# Side-chain recognition between a minibinder and an AbiEii/AbiGii family protein

The starting design was a 74-residue minibinder modelled against a bacterial nucleotidyl transferase of the AbiEii/AbiGii toxin family. All structures and binding effects described here were computed, not measured.

Target sequence: MPDVRSAWPSATPERPAVPRRTMPGVRIDDVLAVLSALEREGVDYAVIGAMAMAAHGLDRATRDLDLFVRPSEENVARLRRALRFVFDDAAIDEITAGDLGGDYPAIRYGPPEVDFTIDLVSRLGDAFTIDDLHIVETHAGSTTIRVASPATLYRMKRDTVRGRDRDDAARLRDAFDIEE

Starting binder sequence: MSPEEDEEAKREIYKIILRLFGEGDGMLFFTPYGYIVDGWLYDKELGELVYKMARAKTLRELLEKARELERENQ

Predicted starting complex, target first:
């Protein structure tokens, strides 16, 4: 049997200290297939994080597709259906509304056969939910996708203690003339 | 392994993630090959973030590894 370690997604995760540009092997078509499936199933979501920054012209290398989602049973069922349309993977069943609506409202899913992870977040802090996001529709190729606005991304990053998120917040504020 | 035991293991792992990494810097990671807990910790001596990770094929095994990881980094 193959060594489990050799079968894991390959790259050591690169986190906030040193931003990476889009890595070799991350195909935009694979990302768009996921987002298209989310749209087809009517999933209540918004793209956040580095890919949302890139959608607004502030490129940052990432291997993460970060999605802010509503943790209701109905929405998470739609999310699982969308992911199952793209990936033949039983691990999708581990993504539950109970977990996303619980005390730690974040899950990471590592799909097979692509070079990115899907990070799901349903809440920031005590009270910041998808209803607090200003979401804009944008085009990525022929697909209309839902992305957190620059002002929303700024709010998410401004109040963090992490240096990378504060740098991102400053970039957003300067590029989009955001009032504090 | 019962679904109820898996759910309890996940909840306990999430509690460890919150205590160890804080809000937003750690994750429970589901893959076709098993489960990973990982995240970034601020190391005061190095003055920088350091990556920490544990992995296992079952949630119960991962919970034990997560507990060990927490003990090693408190």
């Amino acid at each position: 049997m193959p060594d489990v370690r050799s079968a894991w997604p390959s790259a050591t995760p690169e986190r906030p200290a040193v931003p990476r540009r889009t890595m070799p092997g991350v195909r935009i078509d694979d990302v768009l297939a996921v987002l298209s499936a989310l749209e087809r199933e009517g999933v209540d979501y918004a793209v956040i994080g580095a890919m949302a920054m890139a959608a607004h012209g502030l490129d940052r290398a990432t291997r993460d597709l970060d999605l802010f989602v509503r943790p209701s049973e109905e929405n998470v069922a739609r999310l699982r259906r969308a992911l199952r349309f793209v990936f033949d993977d039983a691990a999708i069943d581990e993504i539950t509304a109970g977990d996303l609506g619980g005390d730690y409202p974040a899950i990471r899913y590592g799909p097979p056969e692509v070079d990115f992870t899907i990070d799901l977040v349903s809440r920031l802090g005590d009270a910041f939910t998808i209803d607090d996001l200003h979401i804009v529709e944008t085009h990525a190729g022929s697909t209309t996708i839902r992305v957190a606005s620059p002002a929303t991304l700024y709010r998410m990053k401004r109040d963090t203690v992490r240096g990378r998120d504060r740098d991102d917040a400053a970039r957003l504020r300067d590029a989009f003339d955001i009032e504090e | 392994m019962s679904p109820e035991e898996d759910e309890e293991a996940k909840r306990e792992i999430y509690k460890i993630i919150l205590r160890l990494f804080g809000e937003g810097d750690g994750m429970l990671f589901f893959t076709p090959y098993g489960y990973i807990v990982d995240g970034w910790l601020y190391d005061k001596e190095l003055g920088e973030l350091v990556y920490k990770m544990a992995r296992a094929k079952t949630l119960r095994e991962l919970l034990e590894k997560a507990r060990e990881l927490e003990r090693e980094n408190q």

The binder's first strand paired with a target strand, its Leu28 and Phe30 making backbone hydrogen bonds to the stretch from target Arg108 to Gly110. Its first helix lay across target Glu94, Asp99 and Tyr104, while its other strands reached the target's N-terminal region, including Trp8. Each candidate carried one edit to the baseline, meaning the best design up to that point.

## 1. Leucine in place of Met27

Leucine in place of Met27, in the binder's first strand, was computed to be unfavorable. Methionine had rested against target Ala106, Ile107, Arg108 and Asp119, whereas the candidate had no reliable predicted placement. A flexible, unbranched chain may have followed this surface better.

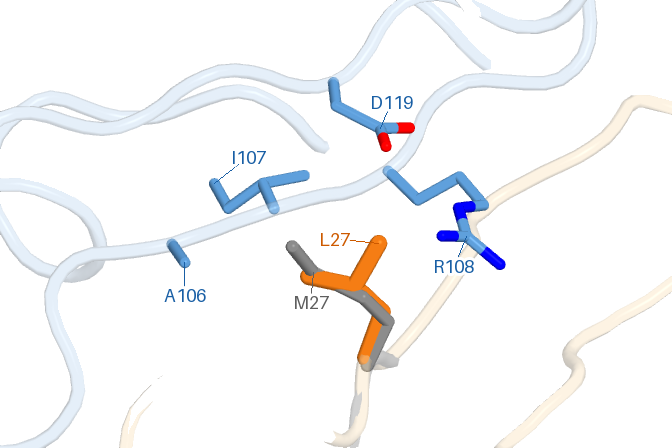
Leucine (orange) in place of binder Met27 (gray), overlaid on the earlier pose, with target Ala106, Ile107, Arg108 and Asp119 in blue. Dashes in these pictures mark polar contacts in a single prediction; a bond that most other predictions lack is treated as absent in the text.

## 2. Isoleucine in place of Arg55

In the binder's third strand, isoleucine in place of Arg55 was computed to be unfavorable. Arginine had leaned on target Arg5 and Trp8, and without it the docking became uncertain. In the starting pose, its long reach may have mattered.

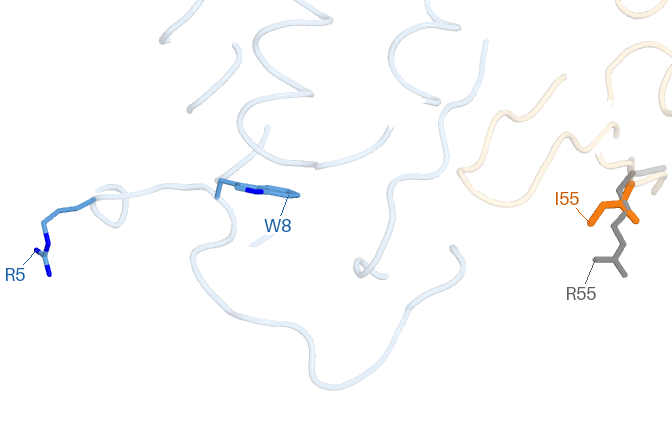
Isoleucine in place of binder Arg55, with target Arg5 and Trp8.

## 3. Arginine in place of Tyr14

An edit to the binder's first helix, arginine in place of Tyr14, was computed to be unfavorable. Tyrosine had hydrogen-bonded to target Asp99 and lain against both it and Tyr104. Although arginine can pair with aspartate, no dependable complex emerged, suggesting that charge could not replace the ring.

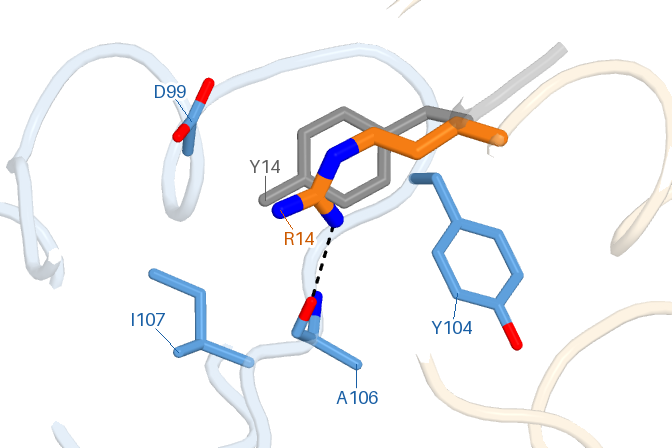
Arginine in place of binder Tyr14, with target Asp99, Tyr104, Ala106 and Ile107.

## 4. Glutamine in place of Arg55

With glutamine in place of binder Arg55, the computed effect was unfavorable. The arrangement against target Arg5 and Trp8 gave way to an uncertain pose. Since polar and hydrophobic replacements both fared worse, arginine's length or flat charged tip may have suited this baseline.

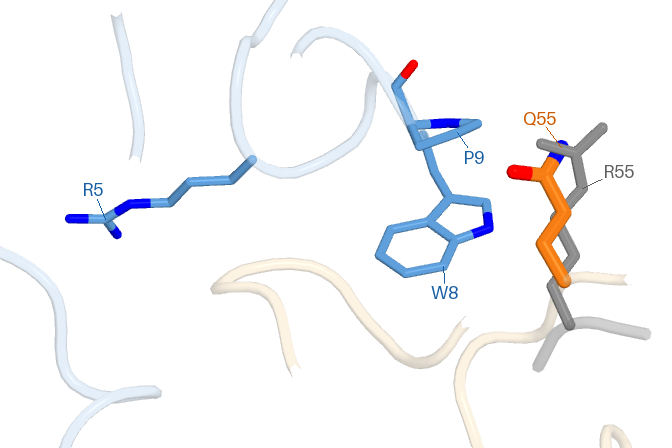
Glutamine in place of binder Arg55, with target Arg5, Trp8 and Pro9.

## 5. Phenylalanine in place of Gly34

Phenylalanine in place of Gly34, in the binder's second strand, was computed to be unfavorable. Glycine had only grazed target Trp8, and the candidate could not be placed with confidence. The ring may have crowded the site or disturbed a backbone shape suited to glycine.

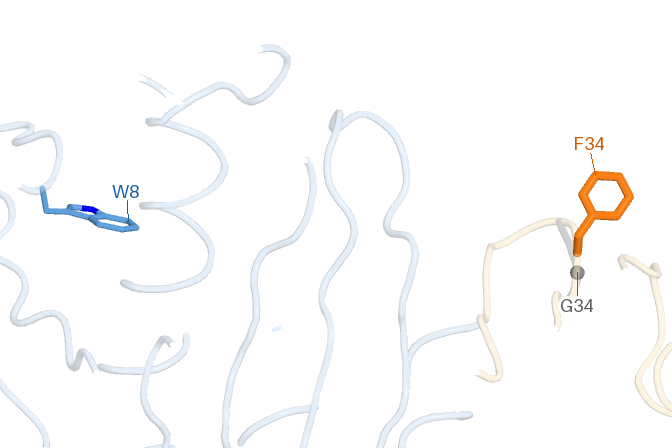
Phenylalanine in place of binder Gly34, with target Trp8.

## 6. Isoleucine in place of Phe30

On the binder's pairing strand, isoleucine in place of Phe30 was computed to be unfavorable. Phenylalanine had pressed against target Glu94 and Ile107 while its backbone bonded to Arg108 and Gly110. The candidate lacked a trustworthy pose, so hydrophobicity and a preference for strands were apparently not enough.

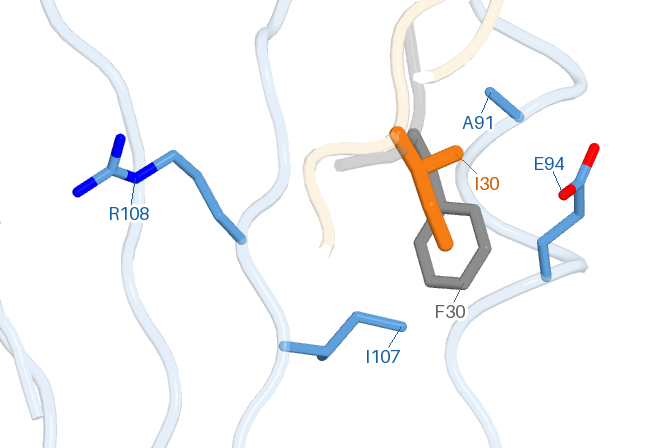
Isoleucine in place of binder Phe30, with target Ala91, Glu94, Ile107 and Arg108.

## 7. Glutamine in place of Tyr14

The candidate with glutamine in place of binder Tyr14 was computed to be unfavorable, and its position on the target was unresolved. Glutamine could in principle hydrogen-bond to target Asp99, but like arginine it offered no aromatic face to target Tyr104, a plausible shared shortcoming.

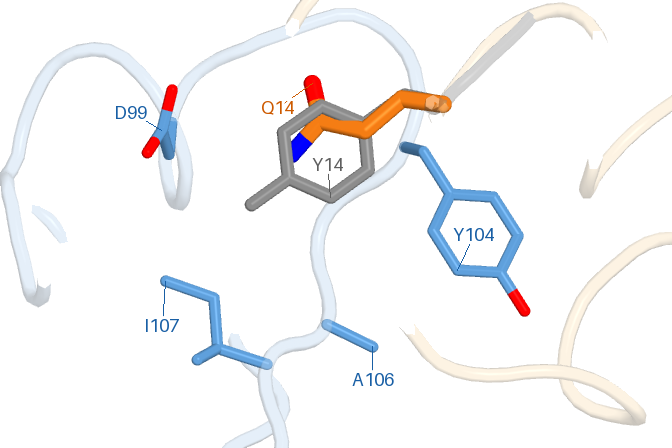
Glutamine in place of binder Tyr14, overlaid on the earlier pose, with target Asp99, Tyr104, Ala106 and Ile107.

## 8. Lysine in place of Asp6

Lysine in place of Asp6, in the binder's first helix, was computed to be strongly favorable and became part of the baseline. Aspartate had made no lasting contact, whereas lysine lay against target Glu94 and formed a salt bridge with it. Reversing the charge probably suited this acidic patch.

The pose also shifted. Binder Glu7 gained packing and a hydrogen bond with target Thr96, and binder Tyr14 reached target Ile107. Salt bridges from binder Lys10 to target Glu94 and from binder Asp25 to target Arg162 were lost, as was binder Glu23's hydrogen bond to the backbone of target Gly125.

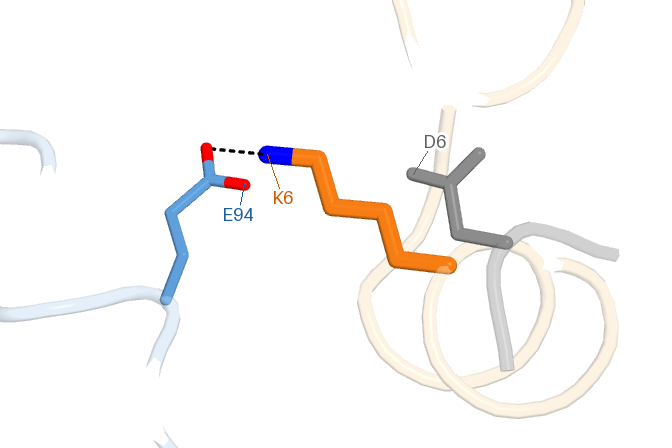
Lysine in place of binder Asp6, with target Glu94.

## 9. Threonine in place of Tyr51

In the binder's third strand, threonine in place of Tyr51 was computed to be unfavorable. The ring had rested on target Arg15 and Pro16, while threonine, presumably too short, kept no regular contact. The binder shifted, and its Glu23 came away from target Pro105.

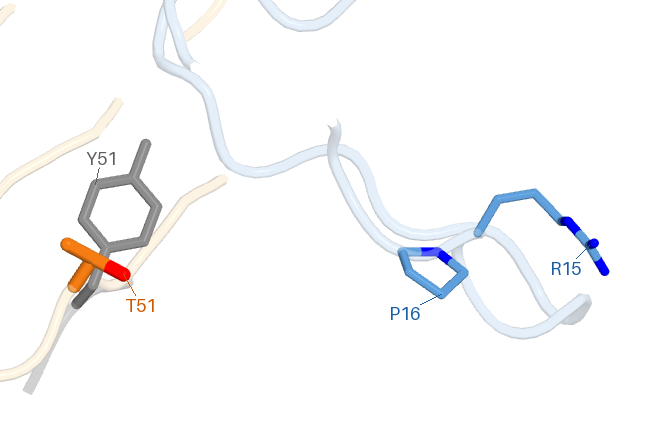
Threonine in place of binder Tyr51, with target Arg15 and Pro16.

## 10. Arginine in place of Phe30

For arginine in place of binder Phe30, the computed effect was strongly unfavorable. In this baseline the ring had nestled among target Glu94, Ile95 and Ile107, and no credible pose survived the edit. Burying a charge beside the isoleucines probably cost more than the nearby glutamate could repay.

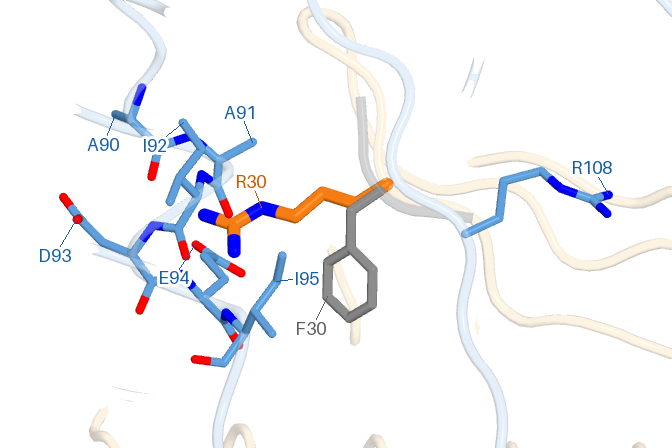
Arginine in place of binder Phe30, overlaid on the earlier pose, with target Ala90 through Ile95 and Arg108.

## 11. Glutamine in place of Phe29

Glutamine in place of Phe29, on the binder's pairing strand, was computed to be favorable and joined Lys6 in the baseline. Phenylalanine had touched target Val18, Arg108, Tyr109, Gly110 and Thr117, of which glutamine kept only Arg108. The contacts did not explain the gain, though a polar side chain may have suited this partly polar surface.

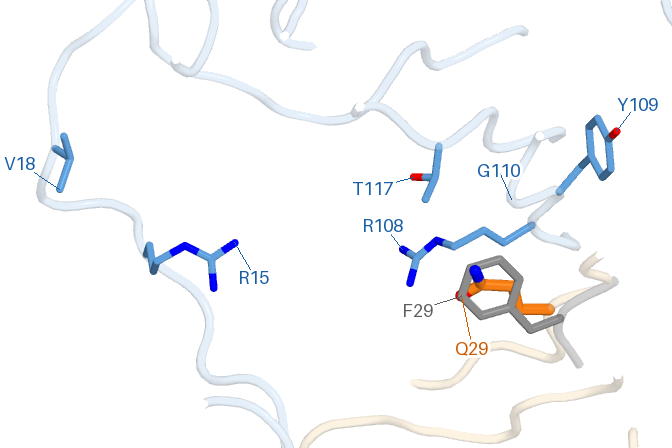
Glutamine in place of binder Phe29, with target Arg15, Val18, Arg108, Tyr109, Gly110 and Thr117.

## 12. Alanine in place of Phe30

Alanine in place of binder Phe30 was computed to be strongly unfavorable. Removing the ring that lay against target Glu94 and Ile107 left the docking uncertain. Together with the isoleucine and arginine results, this suggested a site needing a large, flat, nonpolar group.

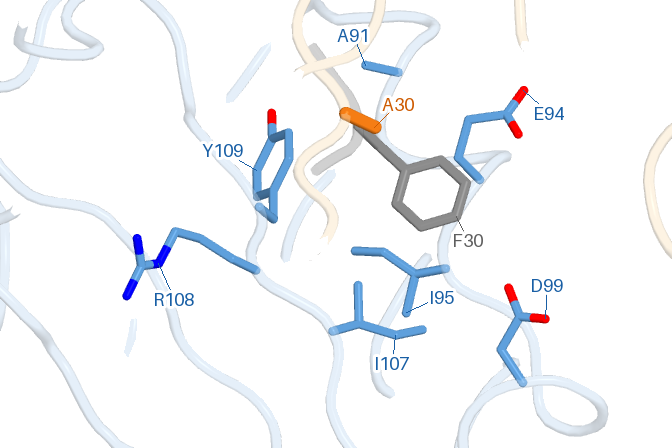
Alanine in place of binder Phe30, with target residues including Glu94, Ile95 and Ile107.

## 13. Glutamine in place of Lys6

In the binder's first helix, glutamine in place of Lys6 was computed to be unfavorable. The salt bridge to target Glu94 dwindled to a glancing touch. Because glutamine is polar but neutral, the comparison pointed to the value of lysine's positive charge.

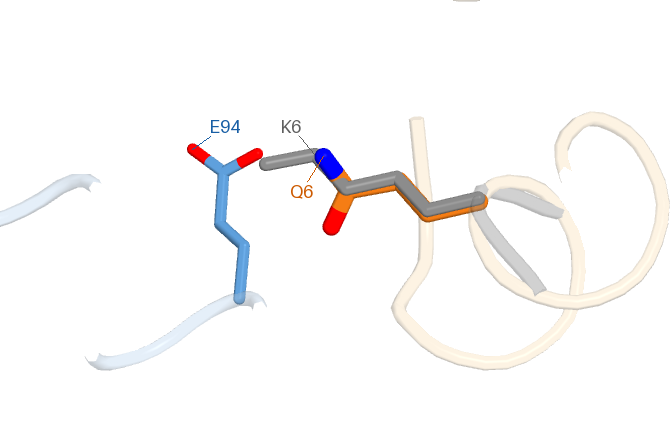
Glutamine in place of binder Lys6, with target Glu94.

## 14. Histidine in place of Met53

Histidine in place of Met53, in the binder's third strand, was computed to be roughly neutral and was not kept. Neither side chain consistently met the target, which probably explained the indifference.

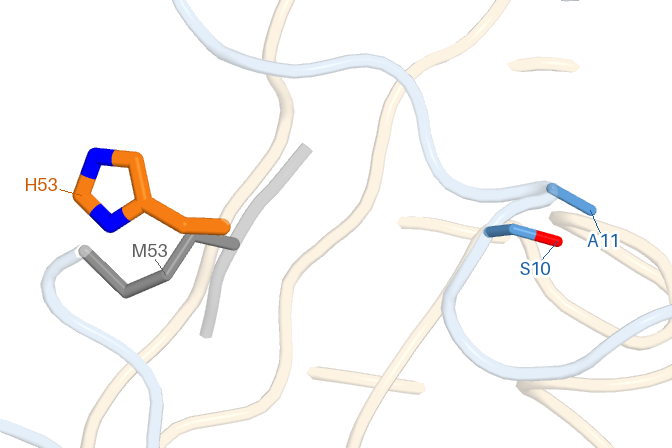
Histidine in place of binder Met53, with target Ser10 and Ala11.

## 15. Isoleucine in place of Tyr35

An edit to the binder's second strand, isoleucine in place of Tyr35, was computed to be unfavorable. Tyrosine had lain against target Glu94 and hydrogen-bonded to it. Isoleucine made no lasting contact, probably for lack of reach and a hydroxyl. Elsewhere, binder Tyr14 parted from target Ile107, and binder Glu23 lost its contact with target Pro105 and its salt bridge to Arg123.

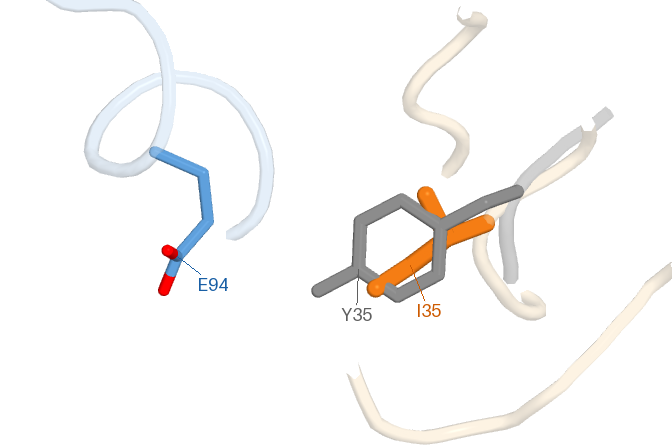
Isoleucine in place of binder Tyr35, with target Glu94.

## 16. Glutamine in place of Pro32

With glutamine in place of Pro32, in a binder loop, the computed effect was about neutral, and proline stayed. Its packing against target Asp89 and Pro112 gave way to faint contact with those residues and Ala91. New contacts may have compensated: binder Phe30 met target Asp99, and binder Tyr33 met target Ala7 and Trp8.

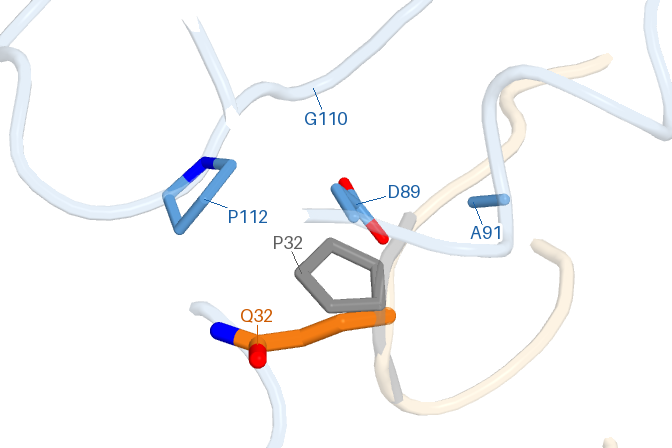
Glutamine in place of binder Pro32, with target Asp89, Ala91, Gly110 and Pro112.

## 17. Glutamate in place of Arg55

Glutamate in place of binder Arg55 was computed to be essentially neutral, leaving the baseline unchanged. Unlike in the starting design, arginine here had no persistent target contact, and glutamate made none either. The position's earlier sensitivity apparently belonged to the earlier pose.

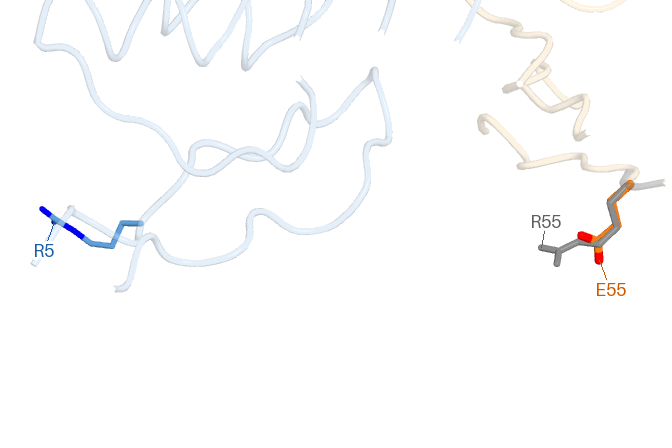
Glutamate in place of binder Arg55, with target Arg5.

## 18. Asparagine in place of Met53

Asparagine in place of binder Met53 was computed to make little difference and was not carried forward. Like methionine and histidine, it did not steadily engage the target, suggesting a position outside the working interface.

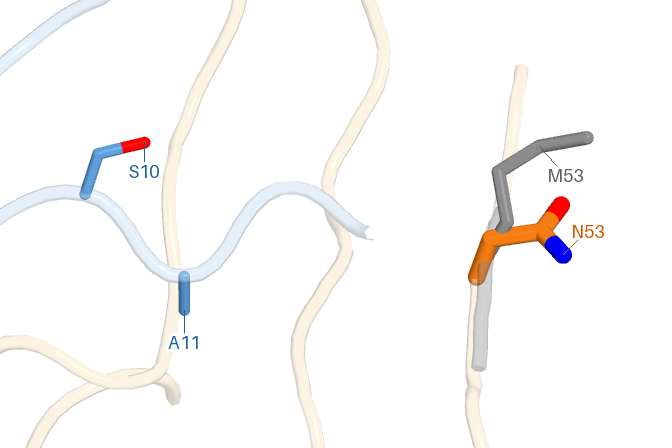
Asparagine in place of binder Met53, with target Ser10 and Ala11.

## What the target wants from a binder

The best design carried lysine in place of Asp6 and glutamine in place of Phe29. It was computed to be far more favorable than the start, with a confidently predicted interface.

Final binder sequence: MSPEEKEEAKREIYKIILRLFGEGDGMLQFTPYGYIVDGWLYDKELGELVYKMARAKTLRELLEKARELERENQ

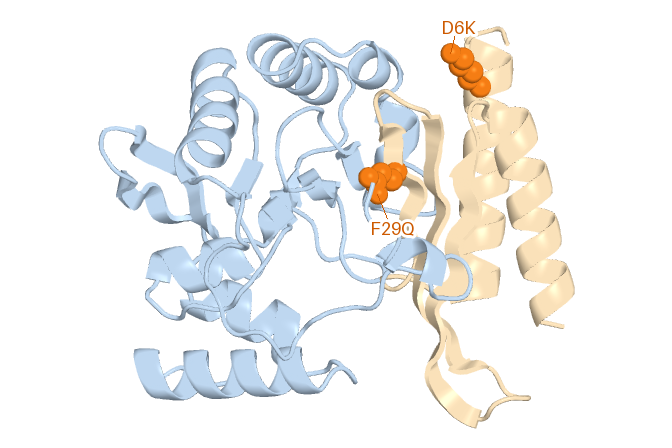
The final complex, with the target pale blue, the binder pale orange and the edited side chains, Lys6 and Gln29, as orange spheres.

The predictions favored a binder strand paired through its backbone with target Arg108 and Gly110. Along it, they preferred flexible Met27, polar Gln29 and, above all, aromatic Phe30 against target Glu94 and Ile107. At the target's acidic helices, they favored a positive charge at binder position 6 and tyrosine at 35, both meeting Glu94, and tyrosine at 14, spanning target Asp99 and the loop residue Tyr104. Binder Ile17, Leu18 and the backbones of Gly24 and Gly26 also engaged that tyrosine, though they were never varied.

The predictions argued against an acidic or neutral residue at binder position 6, leucine at 27, a bulky ring at 34, and removal of the rings at 14, 30 and 35. Tyrosine was also preferred at 51 in the baseline where it was tested. Positions 32 and 53 tolerated the edits tried, as did 55 once it no longer rested on the target.